# Fitting a minibinder to a DoxX family protein

The starting design is a 66-residue minibinder that lays an N-terminal loop and two helices against its largely helical target, a DoxX family protein from Pseudomonadota.

Target sequence: MRTDGLNRLDQHLWLLLRLTLAGLLAAHGWARLLGGGVVPFGEWLQTQGLPAGFYLAAAVTAYEIIATVLYALGKWVWPLTLGFVGIYSTGLLMVHAPFGWFVVGAGRNGMEYSVLLIVTLCCVGYRAYVAGKQRDGQF

Starting binder: DPEYDDDPSPEDLAILESAFDSFIPAIAKSYDDADKKAGSGELLKIGAEPVHFFKQVKDAVLAAAQ

A model of the two together, with the target as the first chain:
Amino acid sequence: MRTDGLNRLDQHLWLLLRLTLAGLLAAHGWARLLGGGVVPFGEWLQTQGLPAGFYLAAAVTAYEIIATVLYALGKWVWPLTLGFVGIYSTGLLMVHAPFGWFVVGAGRNGMEYSVLLIVTLCCVGYRAYVAGKQRDGQF
Amino acid sequence: DPEYDDDPSPEDLAILESAFDSFIPAIAKSYDDADKKAGSGELLKIGAEPVHFFKQVKDAVLAAAQ
């Protein structure tokens, strides 16, 4: 049994990070939905060669709004991480890569934030994967 | 929740259901507003029947989340 205060602090810091990620991602989904951005996003996806762009735009927006609830609650964190990484890696390559690295200051709309986001999602997701394996006895 | 409990409580399921119930009318309104601006009705046909589709997604996710 681990009972030291540092172990408890570590658990709360990971919870804080997970909740922060869920909130940031949900904000993107709600901002797009309430700002009238879903249809233009779908149109843009179709110009990129994705013929189901309107369905995809709605699905991405739904994922950001709904999957983040499960993510915040600590449910299905690992498989949901795979979906988030897929979405934001696609966004990294299609949207941010043409602008270079820097989001602000030395650049504009670059990859910098997306890389940090993907890395932190992977950290939270992998920790959830390991915790699940230990619970199931596979480690 | 340091242990990542995979079994949702009734309270967790209510929160998830509430998120769907907020999302479904909002996505439907978003497509309806865009279609009215375009004046054709084609976005609703092309972009899906969002209420029906996402109600089925809601039911599947809530069942899977148990």

The binder's loop lies beside target G74, K75 and R135. Helix 1 crosses a hydrophobic face running from target L73 and I66 to L33 and V39, while helix 2 reaches target F54, A58, A62 and W76.

All structures here, and the binding outcomes drawn from them, are computed rather than measured. Each candidate is compared with the parent sequence, the best design so far, and only an improvement is carried forward.

## The loop and the target's G36–V39 segment

Does D7N improve the fit to the target?

Prediction: No, binding is about the same. Aspartate and asparagine both only graze target K75, suggesting that this loop charge matters little.

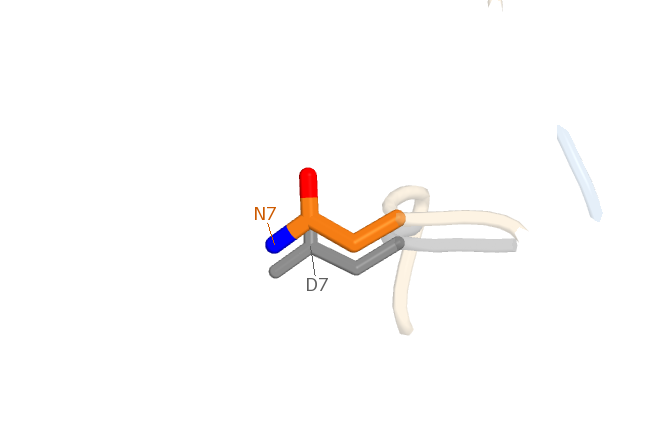
D7N, with the old side chain gray and the new orange; target residues, blue elsewhere, are too distant to appear. These views use one predicted model apiece and draw its polar contacts as dashes; some don't hold up in repeat predictions, and the text doesn't count them.

Is binding weaker or stronger after P8F?

Prediction: Stronger, and this candidate becomes the parent sequence. The loop proline rests against target K75, whereas phenylalanine also reaches L70 and W76, plausibly burying more nonpolar surface. Binder E3 also gains salt bridges to target R18 and R127.

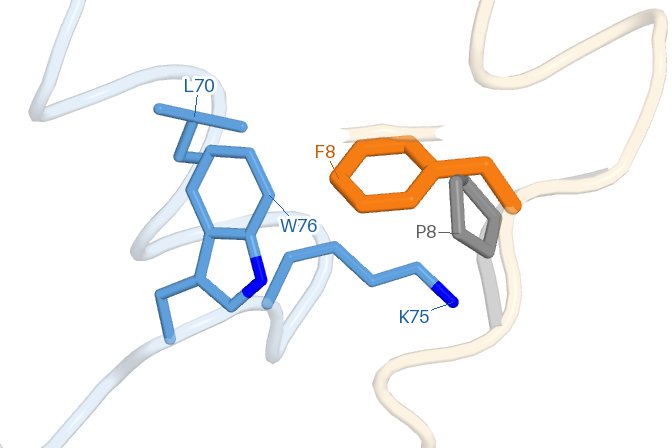
P8F beside target L70, K75 and W76.

Is a candidate with Y4Q, D12N, I27F and E49F better, worse or the same?

Prediction: About the same. Binder Q4 gives up tyrosine's contacts around target A128, N12 loses the salt bridge to target K75, and F49 loses a hydrogen bond to target Y55. Binder F27 still meets target L33 and A58. The lost interactions may be dispensable, or offset by gains elsewhere.

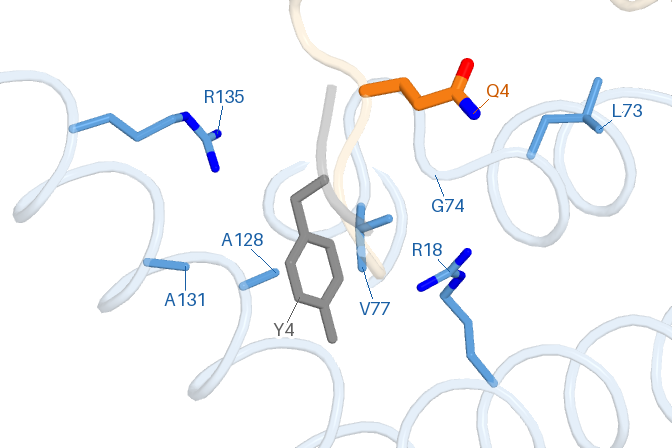
Y4Q near target G74, V77, A128 and R135.

With S30E, does the binder hold on any differently?

Prediction: Not appreciably. Serine in helix 1 only brushes the target, while glutamate lies against target G36, V38 and V39 and hydrogen-bonds to the G37–V39 backbone. The cost of stripping water from a carboxylate may cancel that gain.

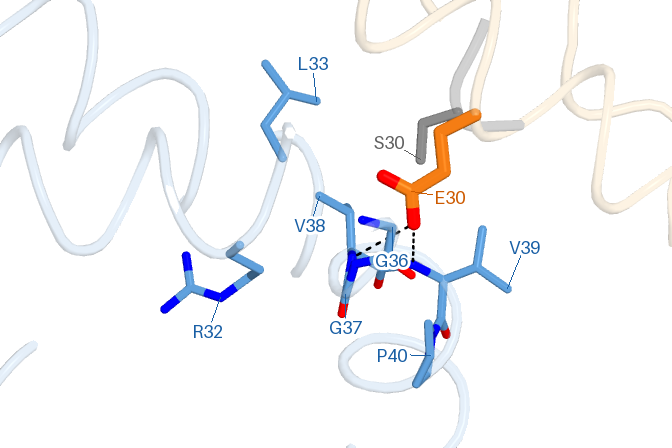
S30E beside target G36, G37, V38 and V39.

## The helical faces and the adjoining loop

Do F8L, F20R, I46V and A65L improve complementarity?

Prediction: No, binding is far worse, and the binder cannot be placed reliably. In the parent, binder F8 and A65 touch target W76, F20 meets target I66, and I46 meets target Y55. Losing the ring at position 8 or bringing charge beside I66 could hurt, but neither is tested alone.

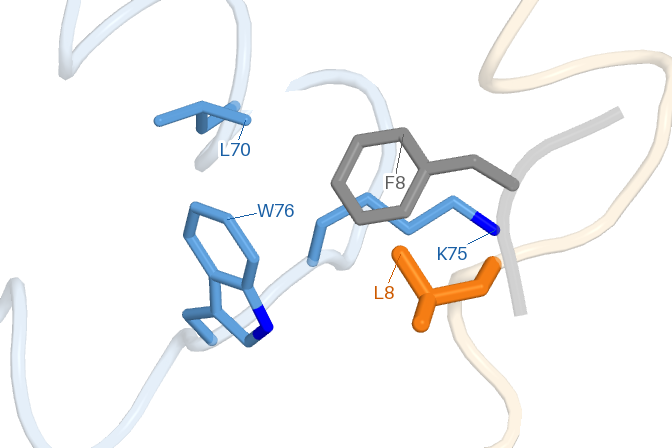
F8L overlaid on the parent's pose, with target L70, K75 and W76.

Does binding rise or fall after Y4H, A19F, E49Q and A65N?

Prediction: It falls sharply, leaving no dependable model of the complex. Binder A19 sits close to target I66 and V69, where phenylalanine might not fit. The other replacements alter residues touching target A128, Y55 and W76, so the cause stays open.

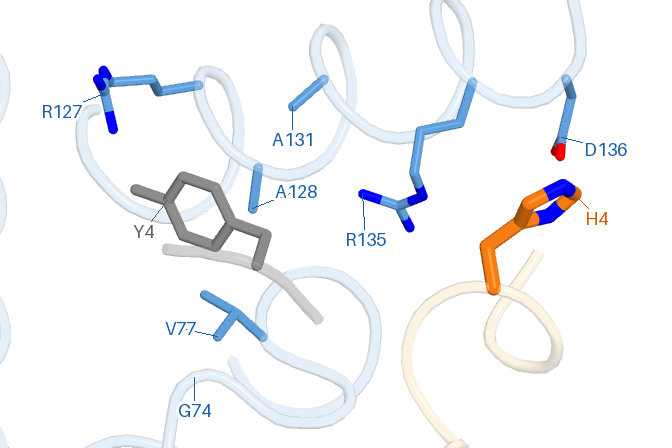
Y4H overlaid on the parent's pose, near target V77, R127, A128 and R135.

How does a candidate with L16H, F23H, S30N and E49M compare with the parent sequence?

Prediction: Far worse, with its placement uncertain. In the parent, binder L16 touches target L70, and F23 nestles among target L33, T61, A62 and I65. Polar histidines probably suit these mostly nonpolar sites poorly, though the other replacements may contribute.

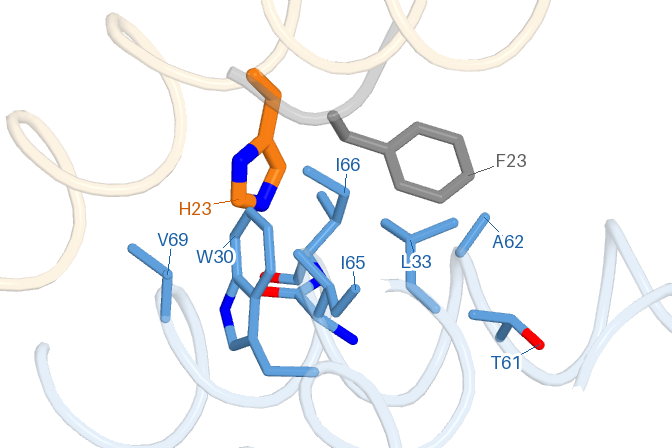
F23H overlaid on the parent's pose, among target L33, T61, A62 and I65.

Does swapping in D12L change the binder's grip?

Prediction: Yes, it weakens greatly. This helix 1 position trades a salt bridge with target K75 for nonpolar contact with L73. The earlier candidate containing D12N loses that bridge without harm, so the bridge alone is an incomplete explanation. The position may need a polar side chain.

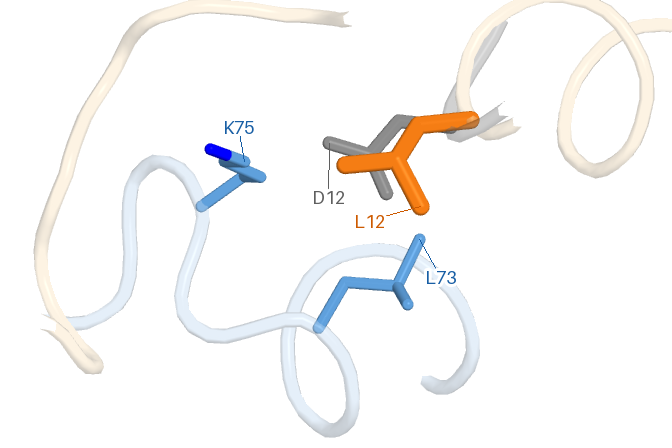
D12L beside target L73 and K75.

Does I27L make the surfaces fit better?

Prediction: No, binding is essentially unchanged. Leucine keeps isoleucine's contacts with target L33 and A58 but loses V38. A similar hydrophobic side chain seems sufficient here in helix 1.

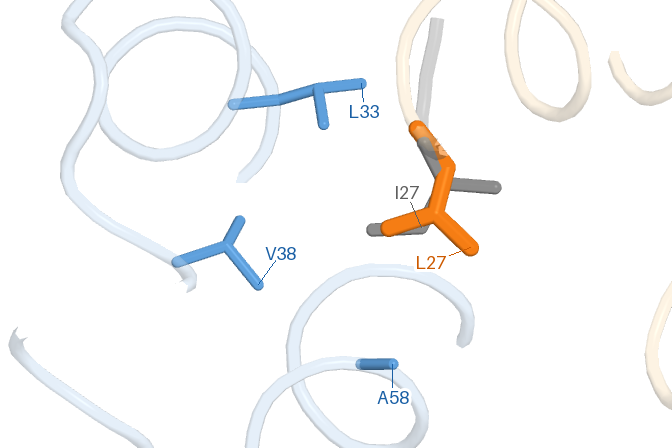
I27L with target L33, V38 and A58.

Is affinity lower or higher after D7Q, Y31V, A34L and A64N?

Prediction: Neither; it stays about level. Binder V31 retains contact with target F54 but loses tyrosine's hydrogen bond and its reach to V38 and V39. The larger binder L34 adds contact with target F54, perhaps compensating. Binder positions 7 and 64 keep their partners, target K75 and W76.

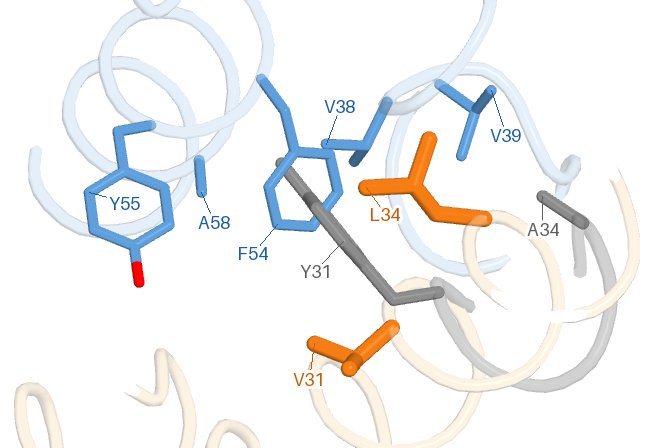
Y31V and A34L near target V38, V39 and F54.

Is the combination of D6S, F23W, E49D and A65L better, worse or the same?

Prediction: Much worse, and no trustworthy bound arrangement emerges. Tryptophan may be too bulky for binder F23's site by target A62 and I65. The parent's contacts with target W76 and Y55 are also at stake, so no single replacement can be blamed.

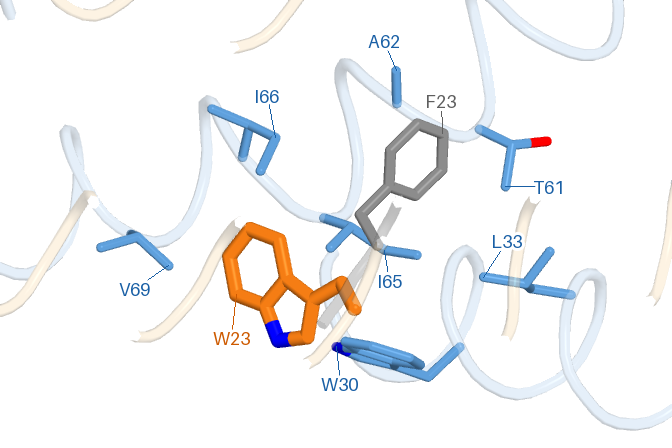
F23W overlaid on the parent's pose, among target L33, T61, A62 and I65.

If we introduce L16F, F20H, F23L and V61A, does the hold change?

Prediction: Yes, it is far weaker. Binder L23 loses phenylalanine's contacts with target L33, T61 and A62, meeting W30, I65 and I66 in this model. Binder H20 and A61 scarcely reach their former partners, target I66 and W76. Binder F16 adds contact with target I66, apparently too little to compensate.

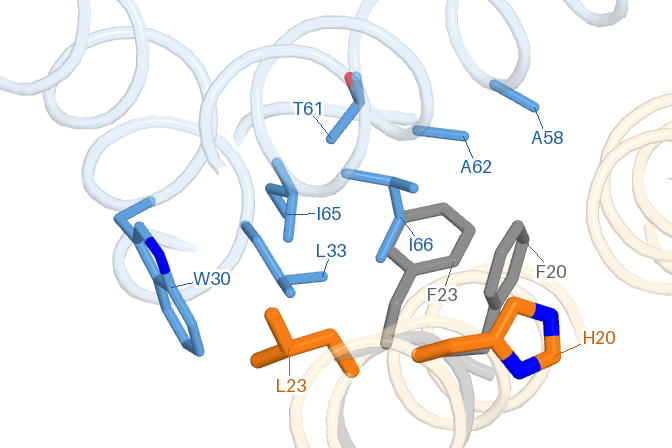
F23L and F20H near target W30, L33, I65 and I66.

## Around target V39 and Y55

Do D5S, S22Q, I27L and S30E improve the interface?

Prediction: Yes, binding improves, and all four enter the parent sequence. Binder E30 again bonds to the target's G37–V39 backbone, while L27 touches only target A58. Binder S5 and Q22 preserve contacts with target K75 and W30. Since S30E and I27L each change little alone, the contacts do not reveal the source of the gain.

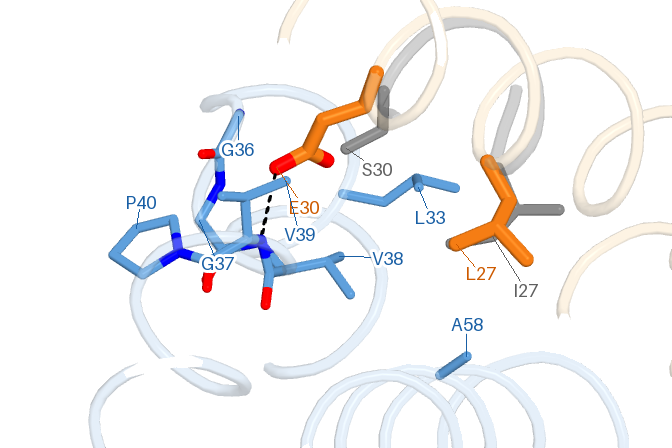
S30E and I27L with target G37, V38, V39 and A58.

Is binding lower or higher after P50E?

Prediction: Higher, and the replacement is carried forward. Proline in helix 2 leans against target Y55; glutamate keeps that contact and hydrogen-bonds to its backbone, which proline's side chain cannot do. That bond probably helps, although neighbors adjust too: binder L43 gains contact with target V39 and F54, and binder Y31 loses its hydrogen bond.

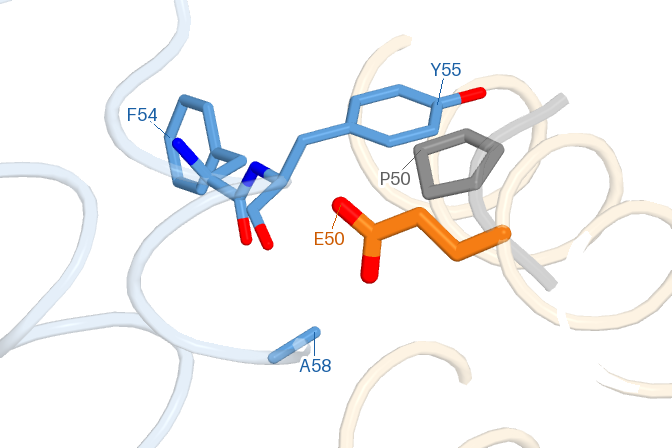
P50E beside target F54, Y55 and A58.

## The middle of helix 1 and the N-terminal loop

Are S5D, F8W, F23E and I46Y together better than the parent sequence, worse or equal?

Prediction: Worse. Binder positions 5 and 8 keep their partners, and Y46 adds contact with target Y55. However, binder E23 puts charge against target L33, A62 and I65, and binder E50 loses its bond to the target backbone. Either could contribute.

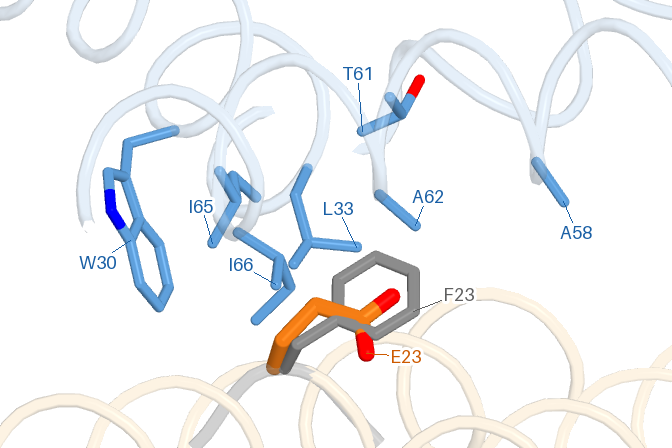
F23E among target L33, T61, A62 and I65.

With L27R swapped in, does the binder hold on differently?

Prediction: Yes, it loses much of its hold. Leucine touches target L33 and A58, whereas arginine meets L33 and V38, and nearby binder F23, E30 and A34 shed interactions. As isoleucine, leucine and phenylalanine are tolerated, charge in a nonpolar site is the likely problem.

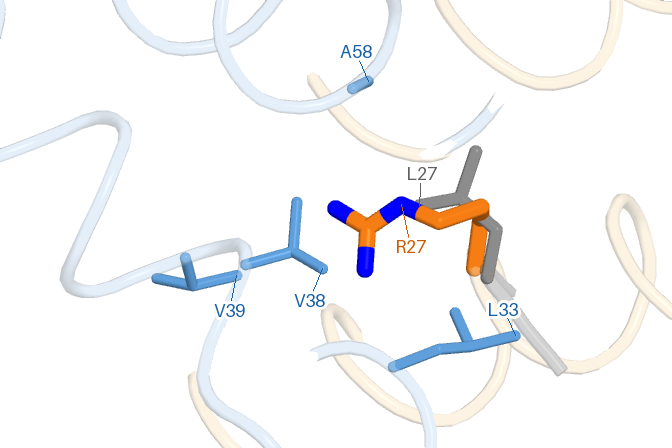
L27R with target L33, V38, V39 and A58.

Does Y4D improve complementarity with the target?

Prediction: No, binding stays about the same. Aspartate gives up tyrosine's contacts with target V77, R127, A128 and A131, but keeps the backbone hydrogen bond to R135 and adds a salt bridge there. The exchange may be even, or this side chain may matter little, as the candidate containing Y4Q also suggests.

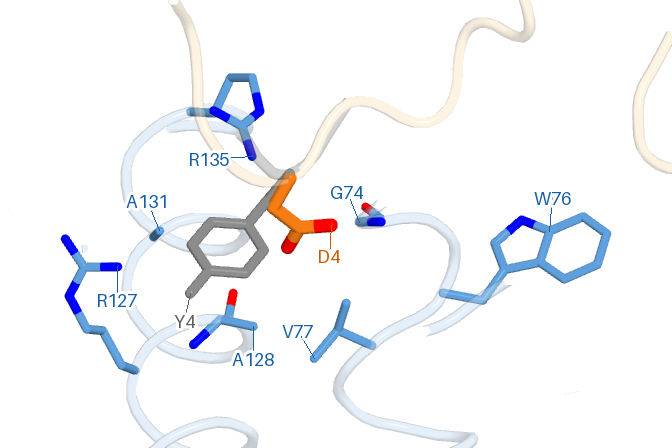
Y4D near target V77, R127, A128 and R135.

## What the target wants

The best design carries D5S, P8F, S22Q, I27L, S30E and P50E. Its interface is modelled with confidence, and it is predicted to bind far better than the start.

Final binder: DPEYSDDFSPEDLAILESAFDQFIPALAKEYDDADKKAGSGELLKIGAEEVHFFKQVKDAVLAAAQ

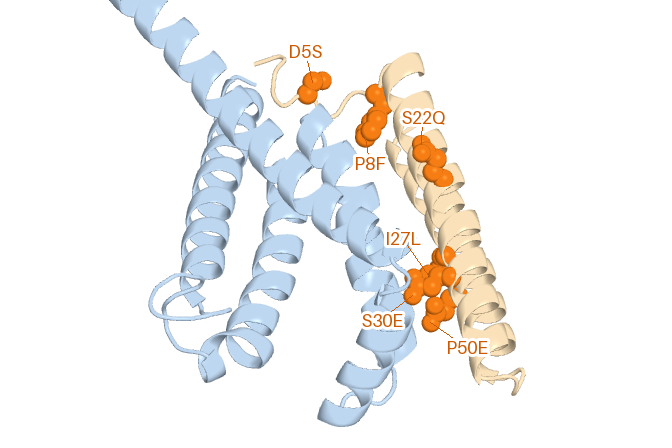
The final complex, with the target pale blue, the binder pale orange and changed side chains as orange spheres.

The predictions favor phenylalanine at binder position 8, against target L70, K75 and W76, and glutamate at position 50, against target Y55. Each helps as a single replacement. Glutamate at binder position 30 reaches the target's G37–V39 backbone, but accompanies a gain only in combination.

Along helix 1, they favor a polar residue at 12, a hydrophobic one at 27, and keeping L16, F20 and F23 against the target's nonpolar face. Every candidate replacing F23 fares worse, although none changes it alone. Binder positions 4 and 7 appear more forgiving. The clearest things to avoid are leucine at 12 and arginine at 27, and more tentatively any charge facing the hydrophobic surface.